A surface that mixes acidic side chains, hydrophobic patches and exposed strand backbone asks a binder to cover the greasy parts without burying polar groups that have no partner. That was the problem posed by this site on a PH domain-containing protein, and the binder was a 120-residue nanobody. All structures and binding effects described here were predicted by computation, and none was measured in a laboratory.

Target sequence: MNDVTLMKDTIISYDLENISSEGAEAIVAYKNRIASKATINIYGETGKIIITYSFKKNIISVQEEIISYAPLLNEDSLMVIPISKISYFIDYKGHLKGEKGISYTDIFKNFIEIVPLNI

Starting nanobody: QVQLQESGGGLVQPGGSLRLSCAASGFTLSTKTMYWVRQAPEKGLEWVSTISASRGHTYYKDSVKGRFTVSRDNAKNTLYLQMNSLKPEDAAQYYCATERDEDDPLIMYRGQGTQVTVSS

Here is the predicted structure of the unmutated complex.
């Protein structure tokens, strides 16, 4: 017998105080109490860094986007401008896998200090 | 049909206080992350504060931390920015904003803004 309540998907947000003084927030999706995806917003004065972890069995797919806030391009919206967008893989110790030598925001160890990968 | 309307700006002396309001319509404010941003003459757009959608975690740029407080009243569908100990450097047009699509953060809705002027 499967416990239906234990199979429920849930989204939990975490305050990542160990990354910067201005703050970061992780929004983590859990499927069957196992982290499946996390979106991390690292706030900054003129923009933000968005890191997305997609958790696979033995590897983590990472998308990192650095964006800036731009002057208004029309009367009722703000535009953000991507400055860089990269994708890469890390293992569950946070070590870069595959292509080496990329410059990236290495915060996985800080992330797992606060965010459980199993709940 | 998202609409945001800022108010509460004005002229204040250094060290003074203002409370900005942002009335939201077309969506439930508590379901979206809300931002305060500002723009001063000859400067780019600057992030000031964020309040998250979930339980309302708050984040501030370092130079306003301890002086500004973001909050919301879900019954009134209204976001606030309490600004204390105002400095000339805080003078700007202030906007509240929210992401248009949570899966595409490249465009945010904003209101028309409210002007804060700080002078002795």
């Amino acid at each position: 017998m499967n416990d239906v309540t234990l199979m429920k998907d849930t989204i939990i947000s975490y305050d990542l105080e160990n990354i910067s003084s201005e703050g970061a927030e992780a929004i983590v999706a859990y499927k069957n109490r196992i982290a499946s995806k996390a979106t991390i917003n690292i706030y900054g004065e003129t923009g933000k860094i968005i890191i997305t972890y997609s958790f696979k069995k033995n590897i983590i797919s990472v998308q990192e986007e650095i964006i800036s806030y731009a002057p208004l391009l029309n009367e009722d919206s703000l535009m953000v401008i991507p400055i860089s967008k990269i994708s890469y893989f890390i293992d569950y110790k946070g070590h870069l896998k595959g292509e080496k030598g990329i410059s990236y925001t290495d915060i996985f160890k800080n992330f797992i200090e606060i965010v459980p990968l199993n709940i | 049909q998202v609409q945001l309307q800022e108010s509460g700006g004005g002229l204040v002396q250094p060290g003074g206080s203002l409370r900005l309001s942002c009335a939201a319509s077309g969506f439930t404010l508590s379901t979206k992350t809300m931002y305060w941003v500002r723009q001063a003459p000859e400067k780019g757009l600057e992030w000031v504060s964020t309040i998250s959608a979930s339980r309302g975690h708050t984040y501030y740029k370092d130079s306003v931390k301890g002086r500004f407080t973001v909050s919301r009243d879900n019954a009134k569908n209204t976001l606030y920015l309490q600004m204390n100990s105002l400095k000339p450097e805080d003078a700007a047009q202030y906007y509240c904003a929210t992401e248009r699509d949570e899966d595409d953060p490249l465009i945010m809705y904003r209101g028309q803004g409210t002007q804060v002027t700080v002078s002795s």

Numbering is sequential along each chain and follows no antibody scheme. In the starting model, the nanobody's CDR2 lay against target D15, E25 and Y43, while CDR3 made backbone hydrogen bonds to target L78 and V80. Each candidate carried one mutation and was compared with the parent sequence, meaning the best design up to that point.

The first candidate, S52K in CDR2, gave a large predicted loss. The serine had only grazed target E25, and with lysine there the complex could not be modelled reliably. A nearby carboxylate might seem to invite a lysine, but a salt bridge needs room and suitable geometry, and this position may have offered neither.

With Y109K in CDR3, computed binding went down sharply. The tyrosine had made only marginal contact with target D76, and the mutant had no dependable binding mode. So slight a contact does not explain the loss, though the ring may have helped to support the nanobody's own loop.

Wait—

Target sequence and figures must be kept in order, so the two mutations above are shown here.

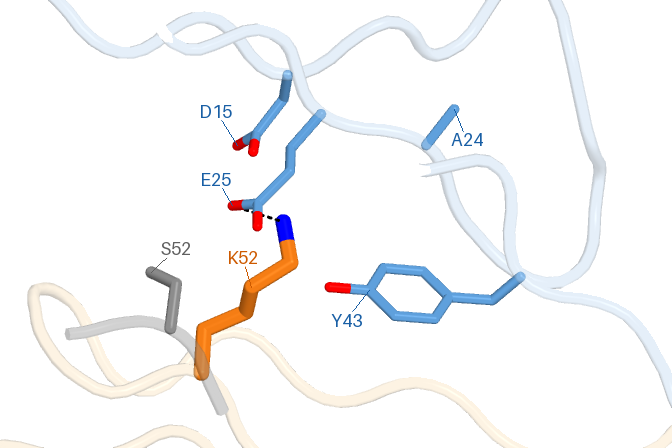
S52K near target D15, A24, E25 and Y43, with the old side chain in gray, the new one in orange and target residues in blue. Here and below, any dashes link polar atoms that lie close in one sampled model; the text counts only contacts that most of the models share.



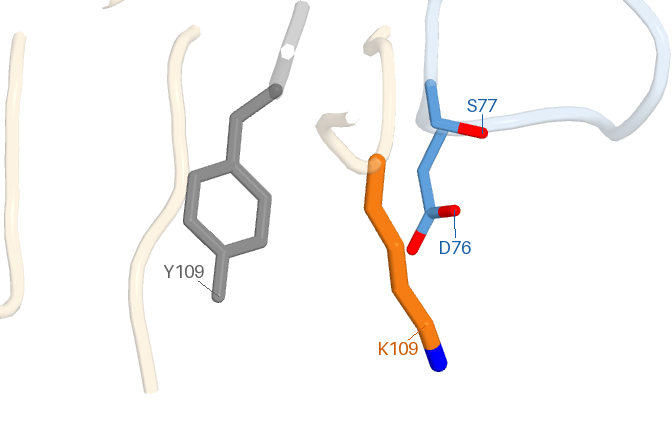
Y109K laid onto the parent's pose, beside target D76 and S77.

For Y59N in CDR2, the predicted effect was strongly negative. The tyrosine had rested against target D15, G23, E25 and Y43, whereas the asparagine variant could not be placed with confidence. Asparagine can still form hydrogen bonds, but it probably lacked the reach and flat surface to span that patch.

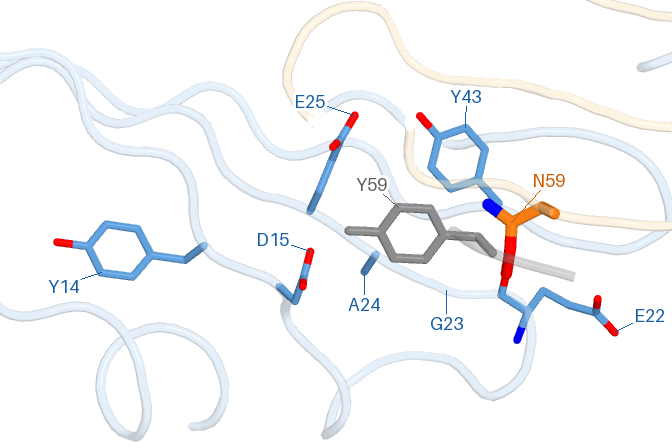
Y59N among target Y14, D15, E22, G23, A24, E25 and Y43.

S52E put an acid into CDR2 and was predicted to be very damaging. The serine's faint contact with target E25 gave way to an uncertain model. Repulsion from E25 could have contributed, but lysine had also fared badly, so the simpler inference was that a long, charged side chain of either sign fitted poorly here.

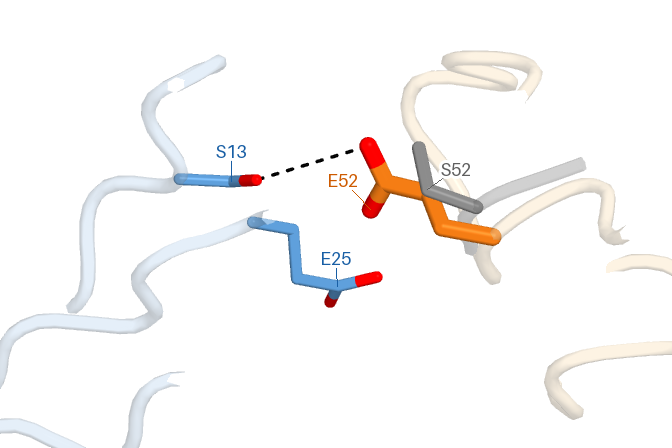
S52E beside target S13 and E25.

Y109V in CDR3 lowered predicted affinity. The tyrosine had just brushed target D76, and the valine's contacts could not be assigned. The loss was smaller than with lysine, which would fit a position that preferred hydrophobic bulk and was best served by the ring, although the target contacts offered no evidence for that.

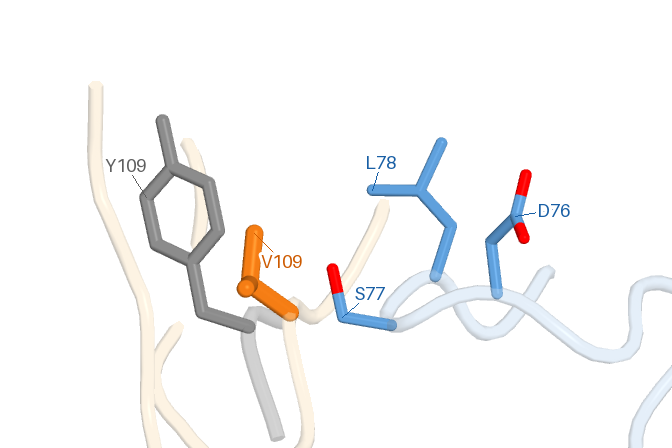
Y109V beside target D76, S77 and L78.

The CDR2 mutation Y59E brought a large predicted loss. It removed the ring that had covered target G23 and Y43, and no trustworthy arrangement emerged. A carboxylate between target D15 and E25 would be unwelcome, yet neutral asparagine had also been very costly, pointing to lost packing as the shared cause.

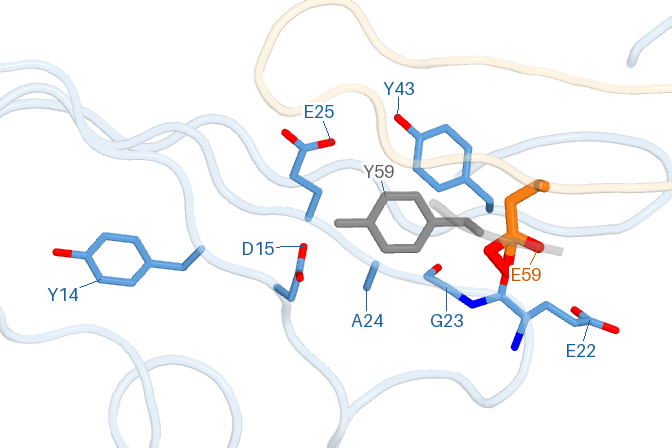
Y59E among target Y14, D15, E22, G23, A24, E25 and Y43.

When L106E was made in CDR3, computed binding went down. The leucine had been joined to target V80 by a backbone hydrogen bond, and the mutant's position was left unresolved. Glutamate has the same backbone groups, so the side chain was presumably responsible, perhaps because it brought negative charge near target E65 and a largely hydrophobic stretch of strand.

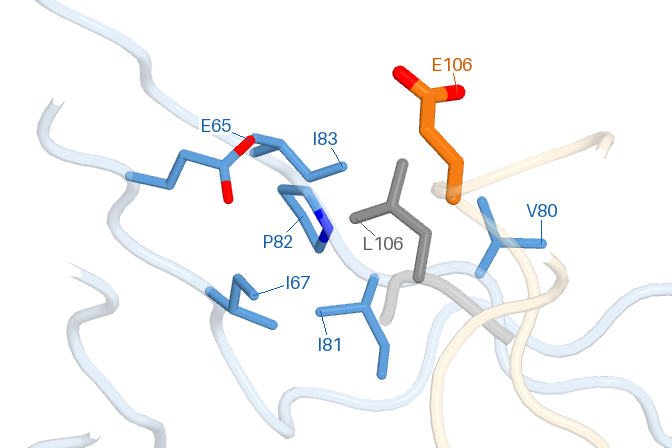
L106E near target E65, I67, V80, I81, P82 and I83.

T50F, at the start of CDR2, had a negative predicted effect. The threonine had sat against target Y43, and the phenylalanine variant yielded no convincing complex. Two aromatic rings can pack well together, but a small residue already reached the target here, so there may have been no space for a larger one.

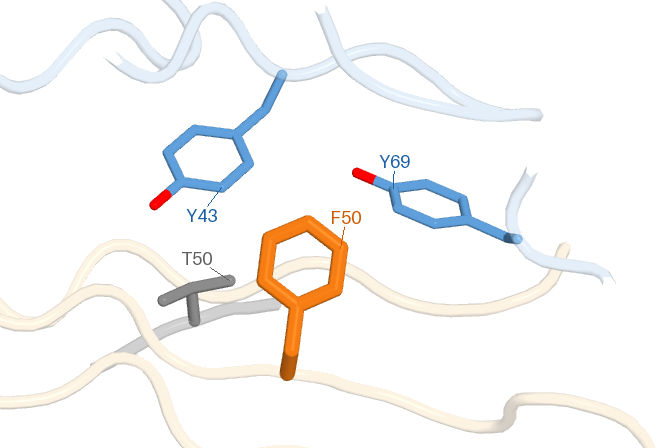
T50F beside target Y43 and Y69.

Predicted affinity was much lower with Y59R in CDR2. The tyrosine's contacts with target D15, G23, E25 and Y43 had no reliable counterpart in the mutant. Arginine complements those acids on paper, but charge apparently could not substitute for the shape of a rigid ring.

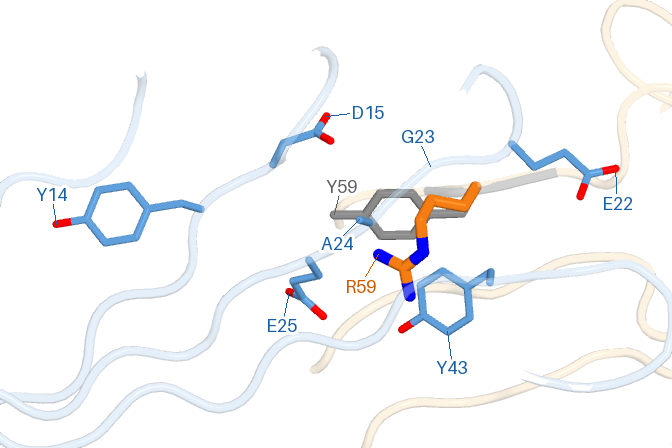
Y59R laid onto the parent's pose, among target Y14, D15, E22, G23, A24, E25 and Y43.

T50R in CDR2 was predicted to be damaging. The compact contact with target Y43 was exchanged for a model too uncertain to interpret. Arginine and phenylalanine differ greatly in chemistry but are both much bigger than threonine, which strengthened the suspicion that space was limiting.

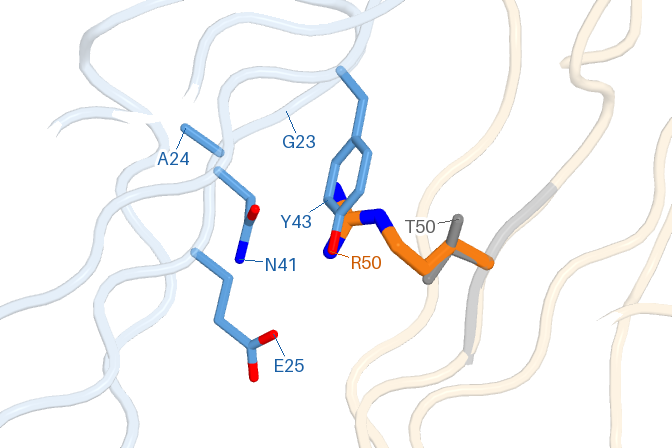
T50R laid onto the parent's pose, near target G23, A24, E25, N41 and Y43.

L106Y in CDR3 gave a predicted gain. Where leucine had made a backbone hydrogen bond to target V80, tyrosine made one to I81 and also leaned on I83. The backbone partner of nanobody M108 moved likewise, from target L78 to M79, so the modelled pairing had slipped by one residue. Tyrosine suits extended strands and offers a broad, uncharged surface, which may explain why it helped where glutamate had hurt. This candidate became the parent sequence.

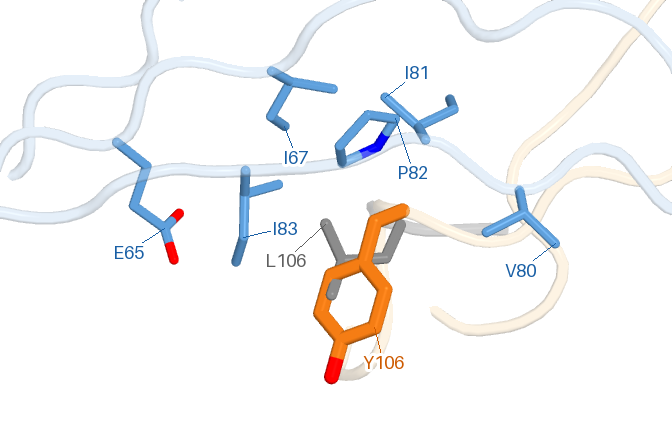
L106Y near target E65, I67, V80, I81, P82 and I83.

On that background, M108T in CDR3 sent computed binding down steeply. Besides its backbone bond to target M79, the methionine had nestled against M79 and I81. The threonine variant found no well-defined orientation. Its short, branched side chain probably could not reproduce the hydrophobic cover that a long, flexible methionine had given the paired strands.

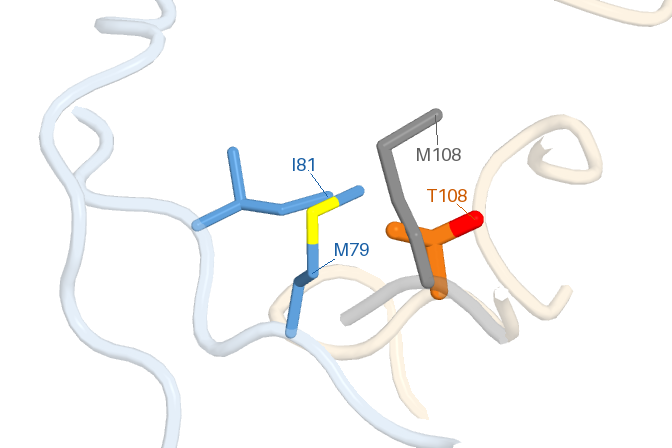
M108T beside target M79 and I81.

Y59R was then tried in the parent sequence carrying Y106, and the predicted effect was again strongly negative. Here nanobody Y59 had formed a hydrogen bond to target D15 while lying against G23, A24, E25 and Y43. Arginine once more left the binding mode undetermined, suggesting that the change in CDR3 had not relieved the dependence on this ring.

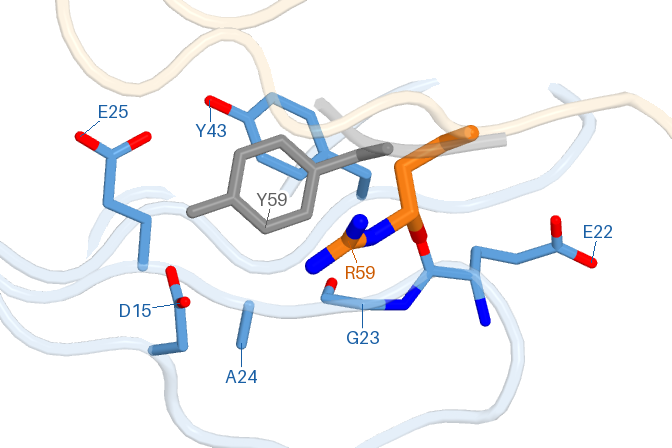
Y59R among target D15, E22, G23, A24, E25 and Y43.

The neighbouring CDR2 mutation T58K was predicted to be advantageous. Neither threonine nor lysine made a persistent contact with the target, so the contacts do not account for the gain. Longer-range attraction to the acidic surface was one possibility, and an effect on the loop's conformation was another. K58 joined Y106 in the parent sequence.

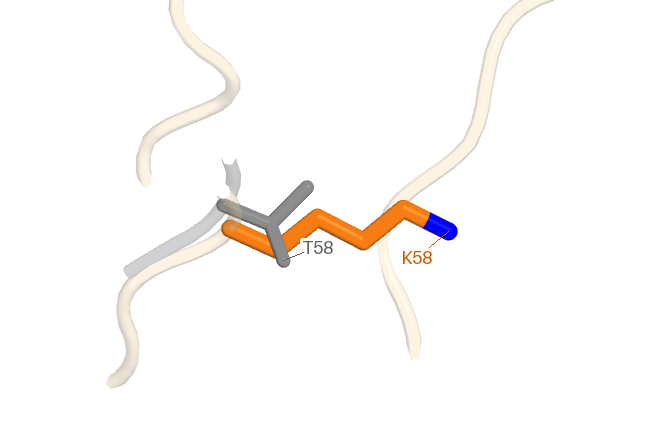
T58K, with no target residue close enough to be drawn.

T33Y in CDR1 produced a large predicted loss. The threonine had scarcely reached target Y43, whereas the tyrosine lay against E25 and formed a hydrogen bond to it. Elsewhere, nanobody Y106 traded its contacts with target I81 and I83 for a backbone bond and packing at V80, and nanobody L45 replaced I107 against target L78. These exchanges do not clearly explain so large a loss. The bulky ring may have disturbed the surrounding fit, at a cost that its new hydrogen bond could not repay.

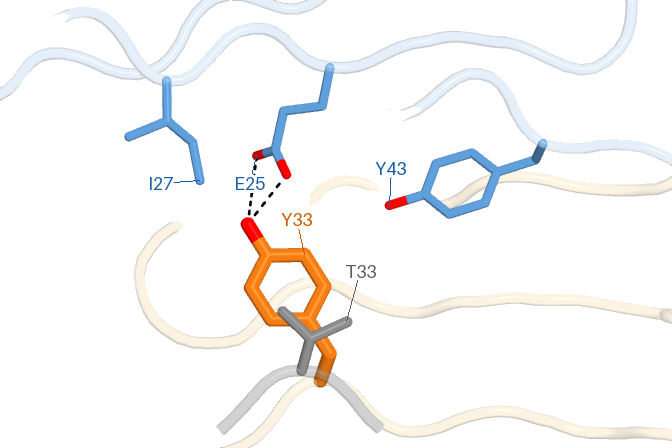
T33Y near target E25, I27 and Y43.

With H57F in CDR2, computed binding went up. Histidine had packed against target D15 alone, while phenylalanine spread across S13, Y14, D15 and E25. Nanobody Y59 also gained a hydrogen bond to the backbone of target A24. Further away, nanobody Y106 left target I81 and I83 for a backbone bond to V80, and nanobody L45 took over from I107 at target L78. Much the same rearrangement had accompanied the loss with T33Y, so the broader CDR2 packing was the likelier source of the gain. The mutation was kept.

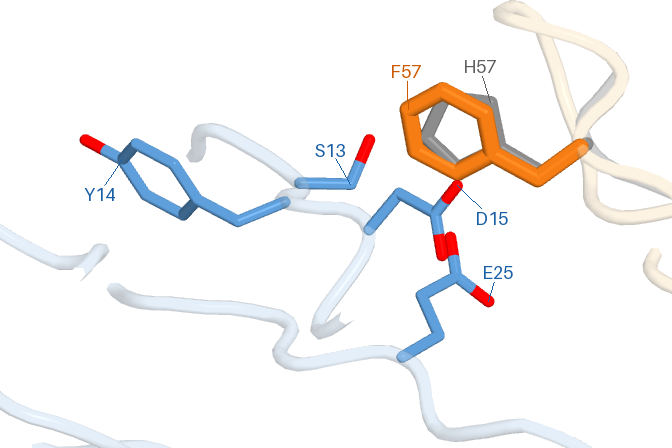
H57F near target S13, Y14, D15 and E25.

The best design overall therefore combined H57F, T58K and L106Y. Its predicted binding was much better than that of the starting nanobody, and its interface was modelled with confidence.

Final sequence: QVQLQESGGGLVQPGGSLRLSCAASGFTLSTKTMYWVRQAPEKGLEWVSTISASRGFKYYKDSVKGRFTVSRDNAKNTLYLQMNSLKPEDAAQYYCATERDEDDPYIMYRGQGTQVTVSS

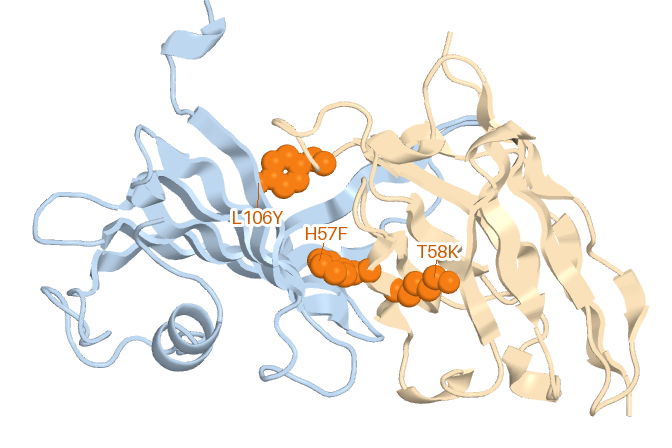
The whole final complex, with the target in pale blue, the nanobody in pale orange and the side chains changed by H57F, T58K and L106Y as orange spheres.

Taken together, the predictions favored aromatic rings over the target patch around D15, E25 and Y43, despite its acidity. Nanobody position 57 did better with phenylalanine than histidine, and position 59 needed its tyrosine against every amide, acid or base tried. Nearby, the small T33, T50 and S52 were preferred to bulkier replacements. Added positive charge was predicted to help only at position 58, which had no steady contact with the target.

Along the target strand containing L78 and V80, the models favored backbone pairing with CDR3, supported by large, uncharged side chains. In the final complex, nanobody Y106 bonded to the backbone of target V80, packed against E65 and P82, and formed a hydrogen bond to E65. Nanobody M108 paired with target L78 and covered V80, and nanobody Y109 was worth keeping despite its slight contact. The nanobody's Y35 and E99 engaged target K48, and its framework residues L45, W47, D62 and R110 extended the interface, though none of these was tested by mutation. The changes the predictions argued against were removing the tyrosines at 59 and 109, shortening M108 to threonine, placing an acid at 106, and enlarging the small residues, even where a nearby target acid seemed to offer a partner.